The target is a DUF1488 domain-containing protein from Stenotrophomonas, and the sequence shown may be just one domain of it. The site spans a helical face, neighbouring strands and nearby loops. The binder is a nanobody of 122 residues, numbered sequentially along its chain. All structures and outcomes here come from computation, not measurement.

Target: MSEEWIIQIQGYIRRGDARIAAEVCVSTPESVAGETEYRCRVRLSPFWGREVEIAGMDSQQAEKLATDFAKSIIGDELLEDEAGQRIQW

Starting nanobody: QVQLVESGGGLVQAGGSLRLSCAASGSISRIFQMGWYRQAPGKQRELVAVIIGSGTTHYADSVEGRSTISSDNAKNTVYLQLSSLKPEDTAVYYCNAFLLTREDENLARMYWGQGTQVTVSS

A model of the two together, with the target as the first chain:
Amino acid sequence: MSEEWIIQIQGYIRRGDARIAAEVCVSTPESVAGETEYRCRVRLSPFWGREVEIAGMDSQQAEKLATDFAKSIIGDELLEDEAGQRIQW
Amino acid sequence: QVQLVESGGGLVQAGGSLRLSCAASGSISRIFQMGWYRQAPGKQRELVAVIIGSGTTHYADSVEGRSTISSDNAKNTVYLQLSSLKPEDTAVYYCNAFLLTREDENLARMYWGQGTQVTVSS
Repeated sequence: MSEEWIIQIQGYIRRGDARIAAEVCVSTPESVAGETEYRCRVRLSPFWGREVEIAGMDSQQAEKLATDFAKSIIGDELLEDEAGQRIQW
Repeated sequence: QVQLVESGGGLVQAGGSLRLSCAASGSISRIFQMGWYRQAPGKQRELVAVIIGSGTTHYADSVEGRSTISSDNAKNTVYLQLSSLKPEDTAVYYCNAFLLTREDENLARMYWGQGTQVTVSS
């Protein structure tokens, strides 16, 4: 199990007057035994309820698909740090 | 369990237009993006166009300005309209989709169609 992340963000999003804790994590790709595919683990709380794996044909594709997946799910939402400053990712 | 079926390929004269269709079927939970790639003989498969579930589109430089990708999400279908076709557009065009199946909603991956031949004559 990889302990490395290519994206690891703990922050907040705004919902009306509230701030909701948000997590955006994409793991480093790992190979899949017996196959040529690579997988990234992705967590996007609260936008996606469970960890999901993103498979690509190689490490680069897995990273791109996982990052694209995260951006697609999150859309236009602005992530902020504790101080309210925009987190870019 | 997921099938992607392309249609609309064929022989067309340079300057003409073609509309490719691709329908995804099977035990699909959610599609995140669909797209088109193409492969000419002796060349690597290259991106043509992709549409993401939010409606955002991306095009390869070689087709920008003369192609339109669109989707019918109710039918899990993506379309590629190509106009001003050139002989260099001759290739096998492959549909792909990045999706989750109902059998495994914890693993998203790309699925590919078998391809449809597009041949552009002078």

Each step mutates the running best, initially the starting nanobody, and is compared with it.

Step 1. What does F32L/L107N do?

Prediction: The variant ranks lower. In the starting binder, Phe32 of CDR1 rests against the target's Phe69, and Leu107 of CDR3 lies along the target's Arg39 and Glu53. Both mutations reduce nonpolar surface, which may be the cost, but the variant cannot be placed reliably.

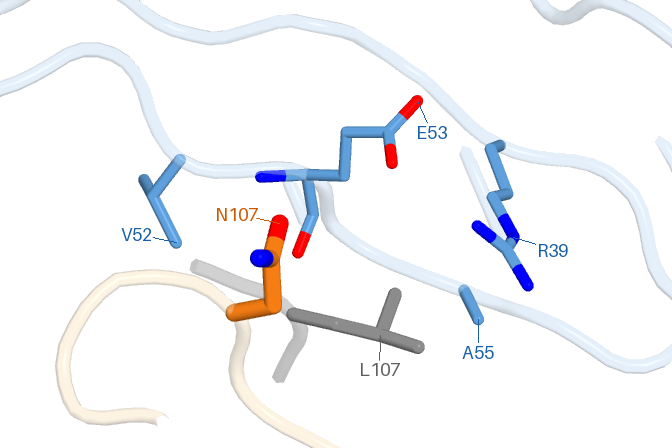
L107N near target Arg39 and Glu53, overlaid on the earlier pose, with the old side chain gray, the new one orange and target residues blue. These views use one predicted model apiece and draw its polar contacts as dashes; the discussion ignores those that don't recur across predictions.

Step 2. How does F98R/A108R fare?

Prediction: It ranks far lower, with no dependable pose. In CDR3, Phe98 covers the target's Ile54, Leu65 and Phe69, while Ala108 forms backbone hydrogen bonds with the target's Glu53 and Ala55. Long, charged arginines probably suit this close, largely nonpolar fit poorly.

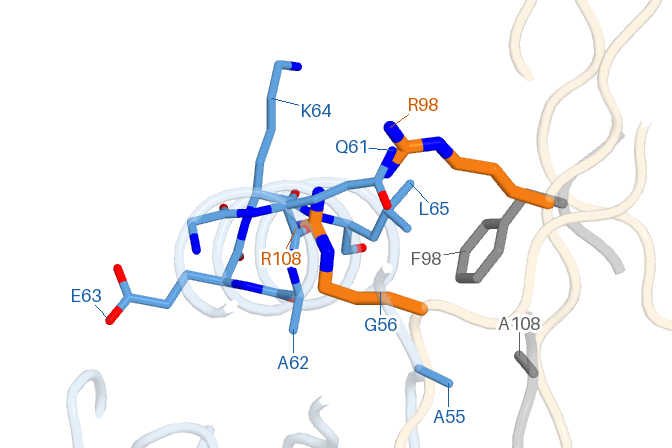
F98R/A108R near target Ala55, Gln61 and Leu65, overlaid on the earlier pose.

Step 3. What comes of L100F/A108S?

Prediction: This pair ranks lower. The binder's Leu100, in CDR3, leans on the target's Trp48. Phenylalanine adds bulk there, and serine adds a hydroxyl beside the backbone bonds at 108. With the pose uncertain, neither can be singled out.

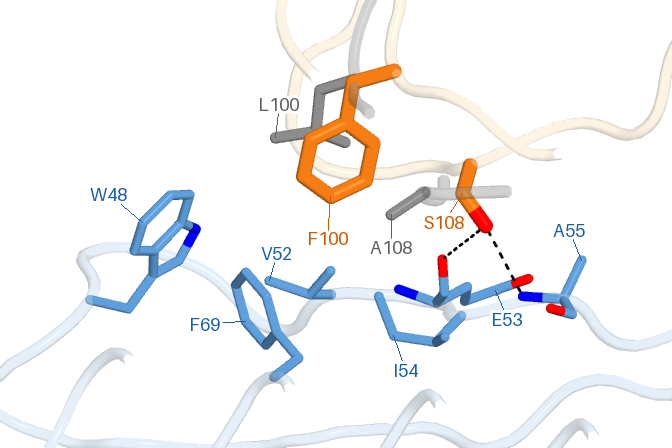
L100F/A108S with target Trp48, Glu53 and Ala55.

Step 4. Where does L107I/A108P land?

Prediction: It ranks much lower, and its placement is unclear. Isoleucine keeps binder position 107 hydrophobic, but proline lacks a backbone NH. It therefore probably cannot reproduce Ala108's pairing with the target's Glu53 and Ala55.

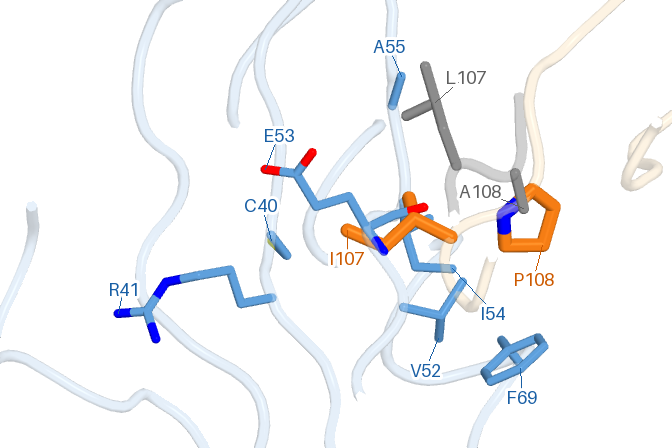
L107I/A108P near target Glu53, Ile54 and Ala55, overlaid on the earlier pose.

Step 5. What happens with N106T/M110F?

Prediction: The design ranks far lower. In CDR3, Asn106 bonds backbone to backbone with the target's Glu53, and Met110 nestles against the target's Gln61 and Leu65. A rigid ring may not fit where flexible methionine does, though no trustworthy pose confirms this.

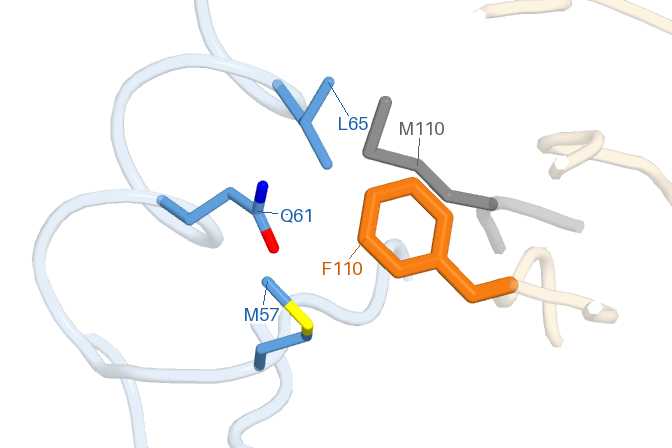
M110F with target Met57, Gln61 and Leu65.

Step 6. And N106V/L107Y?

Prediction: These mutations rank far lower and leave the pose unresolved. Both alter the binder segment running along the target's Glu53. Valine removes a polar side chain, and tyrosine may crowd the target's Arg39, but their effects cannot be separated.

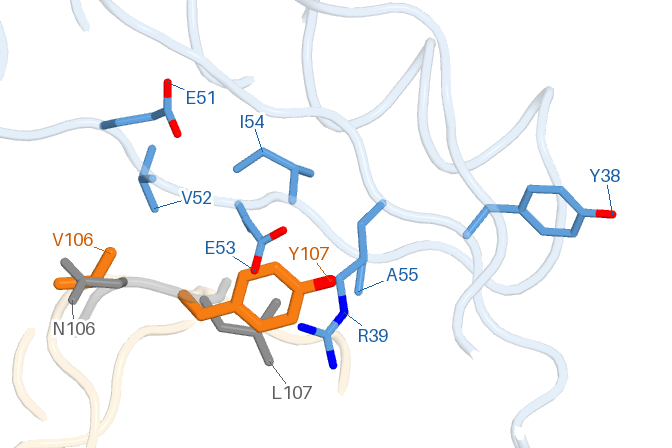
N106V/L107Y near target Arg39 and Glu53, overlaid on the earlier pose.

Step 7. What is the effect of I52V/R109G?

Prediction: The result ranks much lower, without a reliable pose. The binder's Ile52, in CDR2, has no consistent contact, whereas its Arg109 forms a salt bridge with the target's Glu37, despite the like-charged Arg39 nearby. Glycine removes that charge and may loosen CDR3, making it the likelier cause.

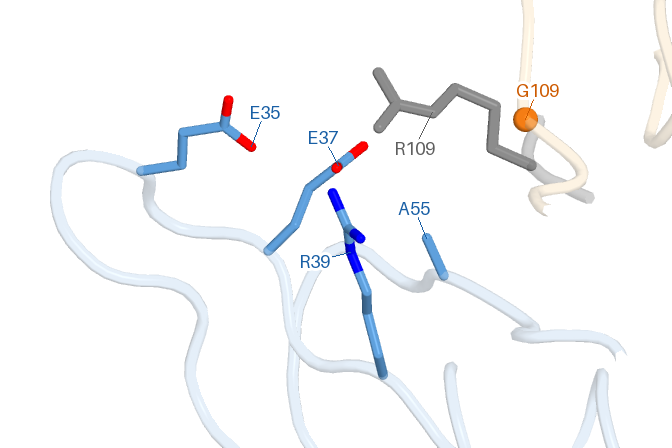
R109G near target Glu37 and Arg39, overlaid on the earlier pose.

Step 8. How does F32I/N106T compare?

Prediction: It ranks lower. The binder trades the ring touching the target's Phe69 for a smaller, branched side chain, and gains another branched residue opposite the target's Glu53. The pose is too uncertain for contacts to explain the drop.

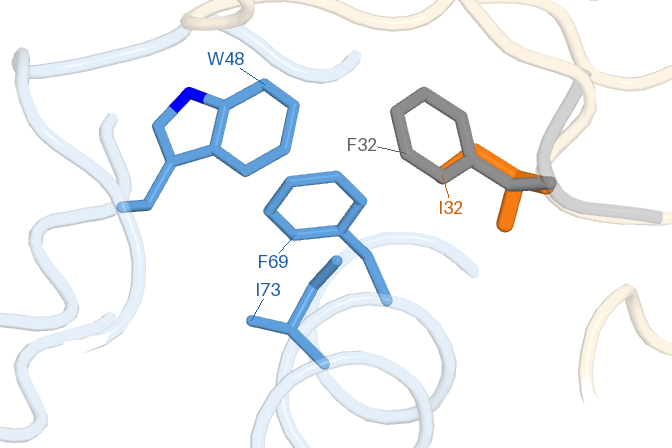
F32I near target Trp48, Phe69 and Ile73, overlaid on the earlier pose.

Step 9. What about E105Q/A108T?

Prediction: The variant ranks far lower and has no settled placement. The binder's Glu105, in CDR3, only grazes the target's Val52. Threonine may be too bulky for Ala108's close approach to the target strand, although the lost charge at 105 could also matter.

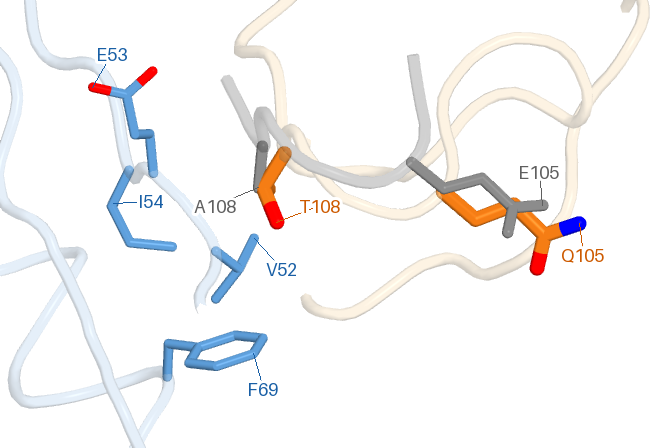
E105Q/A108T near target Val52, Glu53 and Ile54, overlaid on the earlier pose.

Step 10. What does I52P/E105P do?

Prediction: It ranks higher and becomes the running best. Binder position 52 still has no consistent contact, and Pro105 merely brushes the target's Arg50 and Val52. Contacts explain little here. Proline restricts the backbone, so either mutation may help hold its loop in a useful shape.

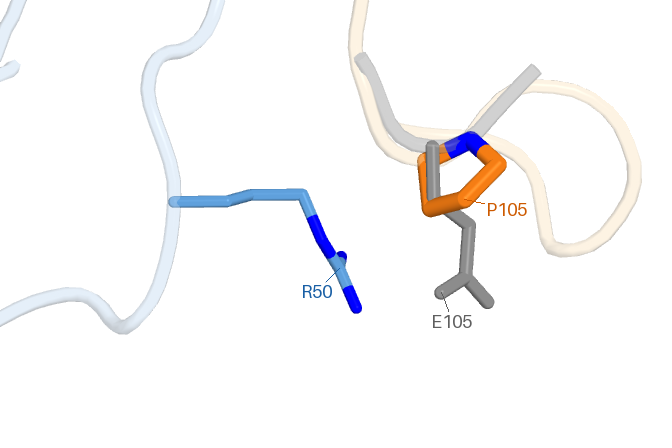
E105P with target Arg50.

Step 11. How does F98M/M110P fare?

Prediction: This design ranks higher, and both mutations carry forward. The binder's Met98 keeps the target's Leu65 but gives up Ile54. Pro110 touches the target's Leu65, as methionine did, and also Ala55 and Gly56.

The pose shifts, bringing the binder's Phe32 onto the target's Trp48, Val52 and Ile54. Its Leu100 leaves target Trp48, and its Trp112 leaves target Met57. Smaller side chains may let the nanobody settle more snugly.

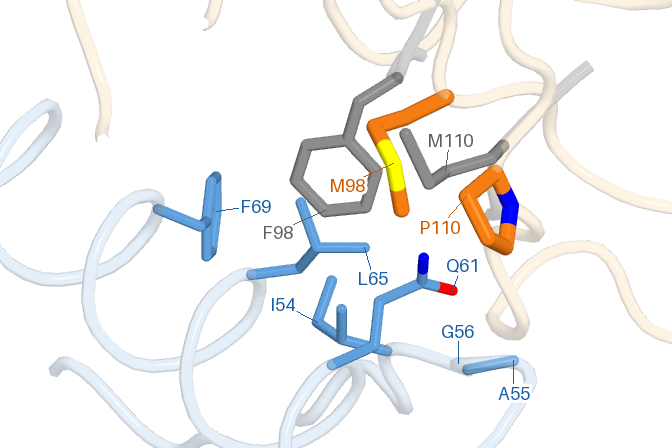
F98M/M110P with target Ile54, Ala55, Gly56 and Leu65.

Step 12. What comes of T56S/L107M?

Prediction: The pair ranks lower. In CDR2, Ser56 loses threonine's faint contact with the target's Ser72, while Met107 meets the target's Arg39 and Glu53 just as leucine does. The binder's Phe32 also leaves target Ile54, and its Tyr37 leaves target Lys64, suggesting a looser fit overall.

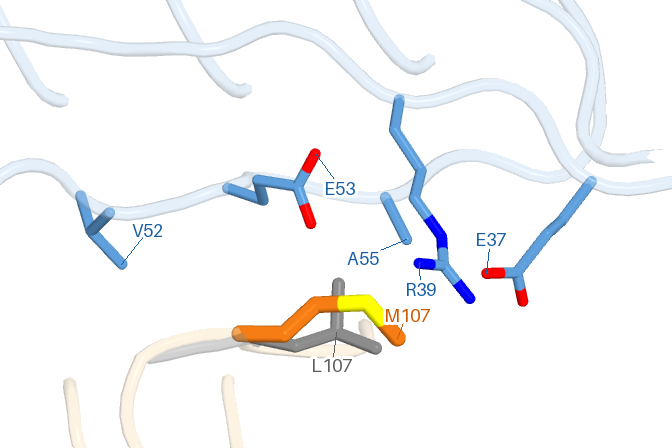
L107M with target Arg39 and Glu53.

Step 13. Where does F32D/S54D land?

Prediction: It ranks far lower, and no convincing pose emerges. The binder's Phe32 sits among the target's Trp48, Val52, Ile54 and Phe69, and its Ser54, in CDR2, skims Trp48. Negative charges probably pay heavily for giving up water against this hydrophobic patch.

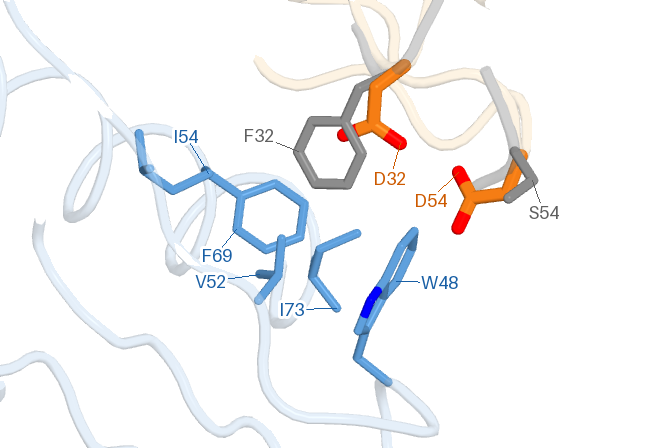
F32D/S54D near target Trp48, Ile54 and Phe69, overlaid on the earlier pose.

Step 14. What does F32I/N106T do on the current running best?

Prediction: It ranks far higher and takes over as the running best. The binder's Ile32 retains the target's Trp48 and Phe69 but releases Val52 and Ile54. Thr106 keeps the backbone bond to target Glu53 and drops asparagine's hydrogen bond to target Arg50.

In CDR2, Val50 now presses against the target's Ser72, and Thr56 hydrogen-bonds to that serine's backbone. The binder's Pro110 leaves target Ala55, and its Trp112 leaves target Gln61. Closer seating of CDR2 may explain the gain. The same pair ranks lower in step 8, so its value evidently depends on the mutations adopted since.

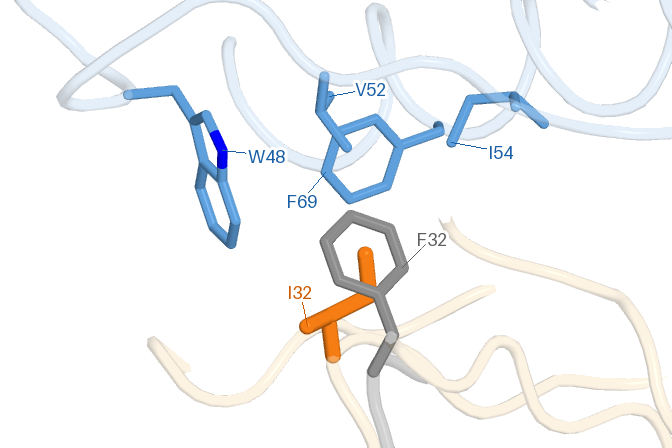
F32I with target Trp48, Val52, Ile54 and Phe69.

Step 15. What happens with T56I/P110E?

Prediction: The variant ranks much lower. The binder's Ile56 has no hydroxyl for the target's Ser72 backbone, and Glu110 swaps contact with target Leu65 for a hydrogen bond to Gln61.

The pose moves: the binder's Arg30 reaches target Trp48, and its Ser54 bonds to target Ser72. However, its Ile32 loses Trp48, and its Gln33 loses the target's Phe69 and Ser72. The new contacts apparently fail to replace the old.

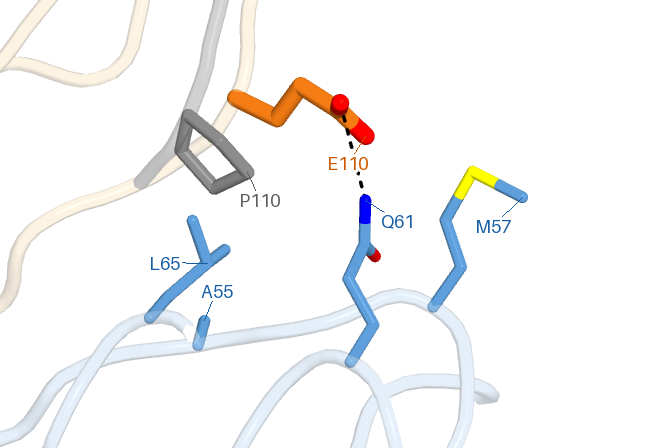
P110E with target Gln61 and Leu65.

Step 16. How does L107I/R109K compare?

Prediction: It ranks about level, so the running best stands. The binder's Ile107 keeps target Arg39 but loses Glu53, and Lys109 preserves both the salt bridge to target Glu37 and the proximity to Arg39. The binder's Pro110 regains target Ala55, and its Asp104 moves away from the like-charged target Glu53. These small trades seem to cancel.

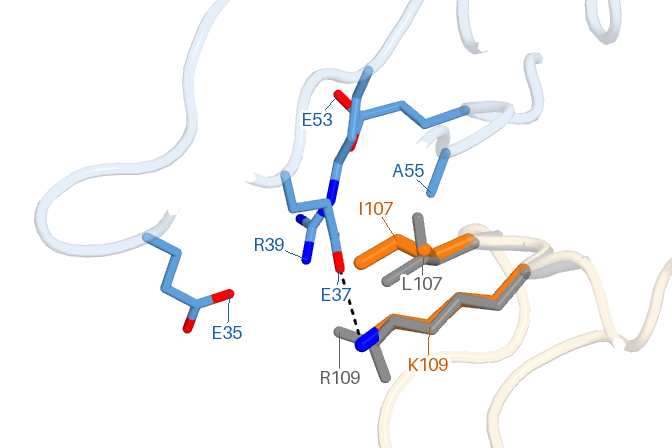
L107I/R109K with target Glu37, Arg39 and Glu53.

The overall best is the design from step 14, carrying F32I/I52P/F98M/E105P/N106T/M110P. It ranks far higher than the start, and its modelled interface is confident.

Final nanobody: QVQLVESGGGLVQAGGSLRLSCAASGSISRIIQMGWYRQAPGKQRELVAVIPGSGTTHYADSVEGRSTISSDNAKNTVYLQLSSLKPEDTAVYYCNAMLLTREDPTLARPYWGQGTQVTVSS

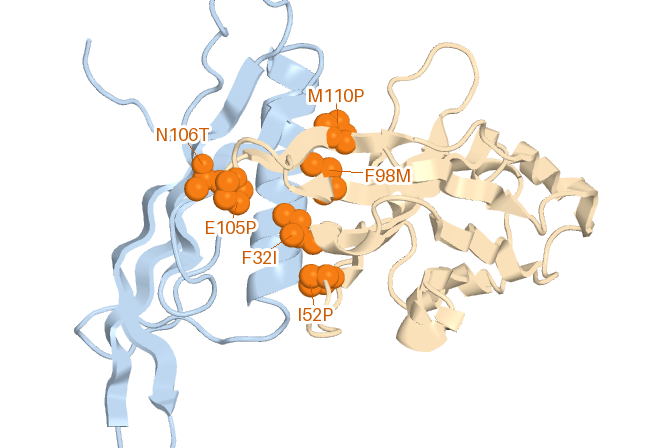
The final complex, with the target pale blue, the binder pale orange and mutated side chains as orange spheres.

What does this target want from a binder? Because the mutations come in pairs, single-position preferences are inferences. The predictions favor a CDR3 whose backbone pairs with the target's Glu53 and Ala55 through Thr106 and Ala108. Alanine seems best kept, since every variant replacing it ranks lower. Beside it, they favor leucine or isoleucine at binder position 107 against target Arg39, and a positive charge at 109 for target Glu37.

The target's nonpolar surface suits moderately sized hydrophobic side chains: the binder's Ile32 on Trp48 and Phe69, and its Met98 and Pro110 on Leu65, supported by framework Tyr37 and Trp112. Target Ser72 takes hydrogen bonds from the binder's Gln33 and Thr56, with Val50, Pro52 and His58 close around it. Prolines at binder positions 52 and 105 may steady the loops.

The predictions argue against charges at binder positions 32, 98 and 110, aromatic bulk at 107 and 110, and losing the hydroxyl at 56 or the charge at 109. They also favor retesting a rejected pair once its surroundings have changed.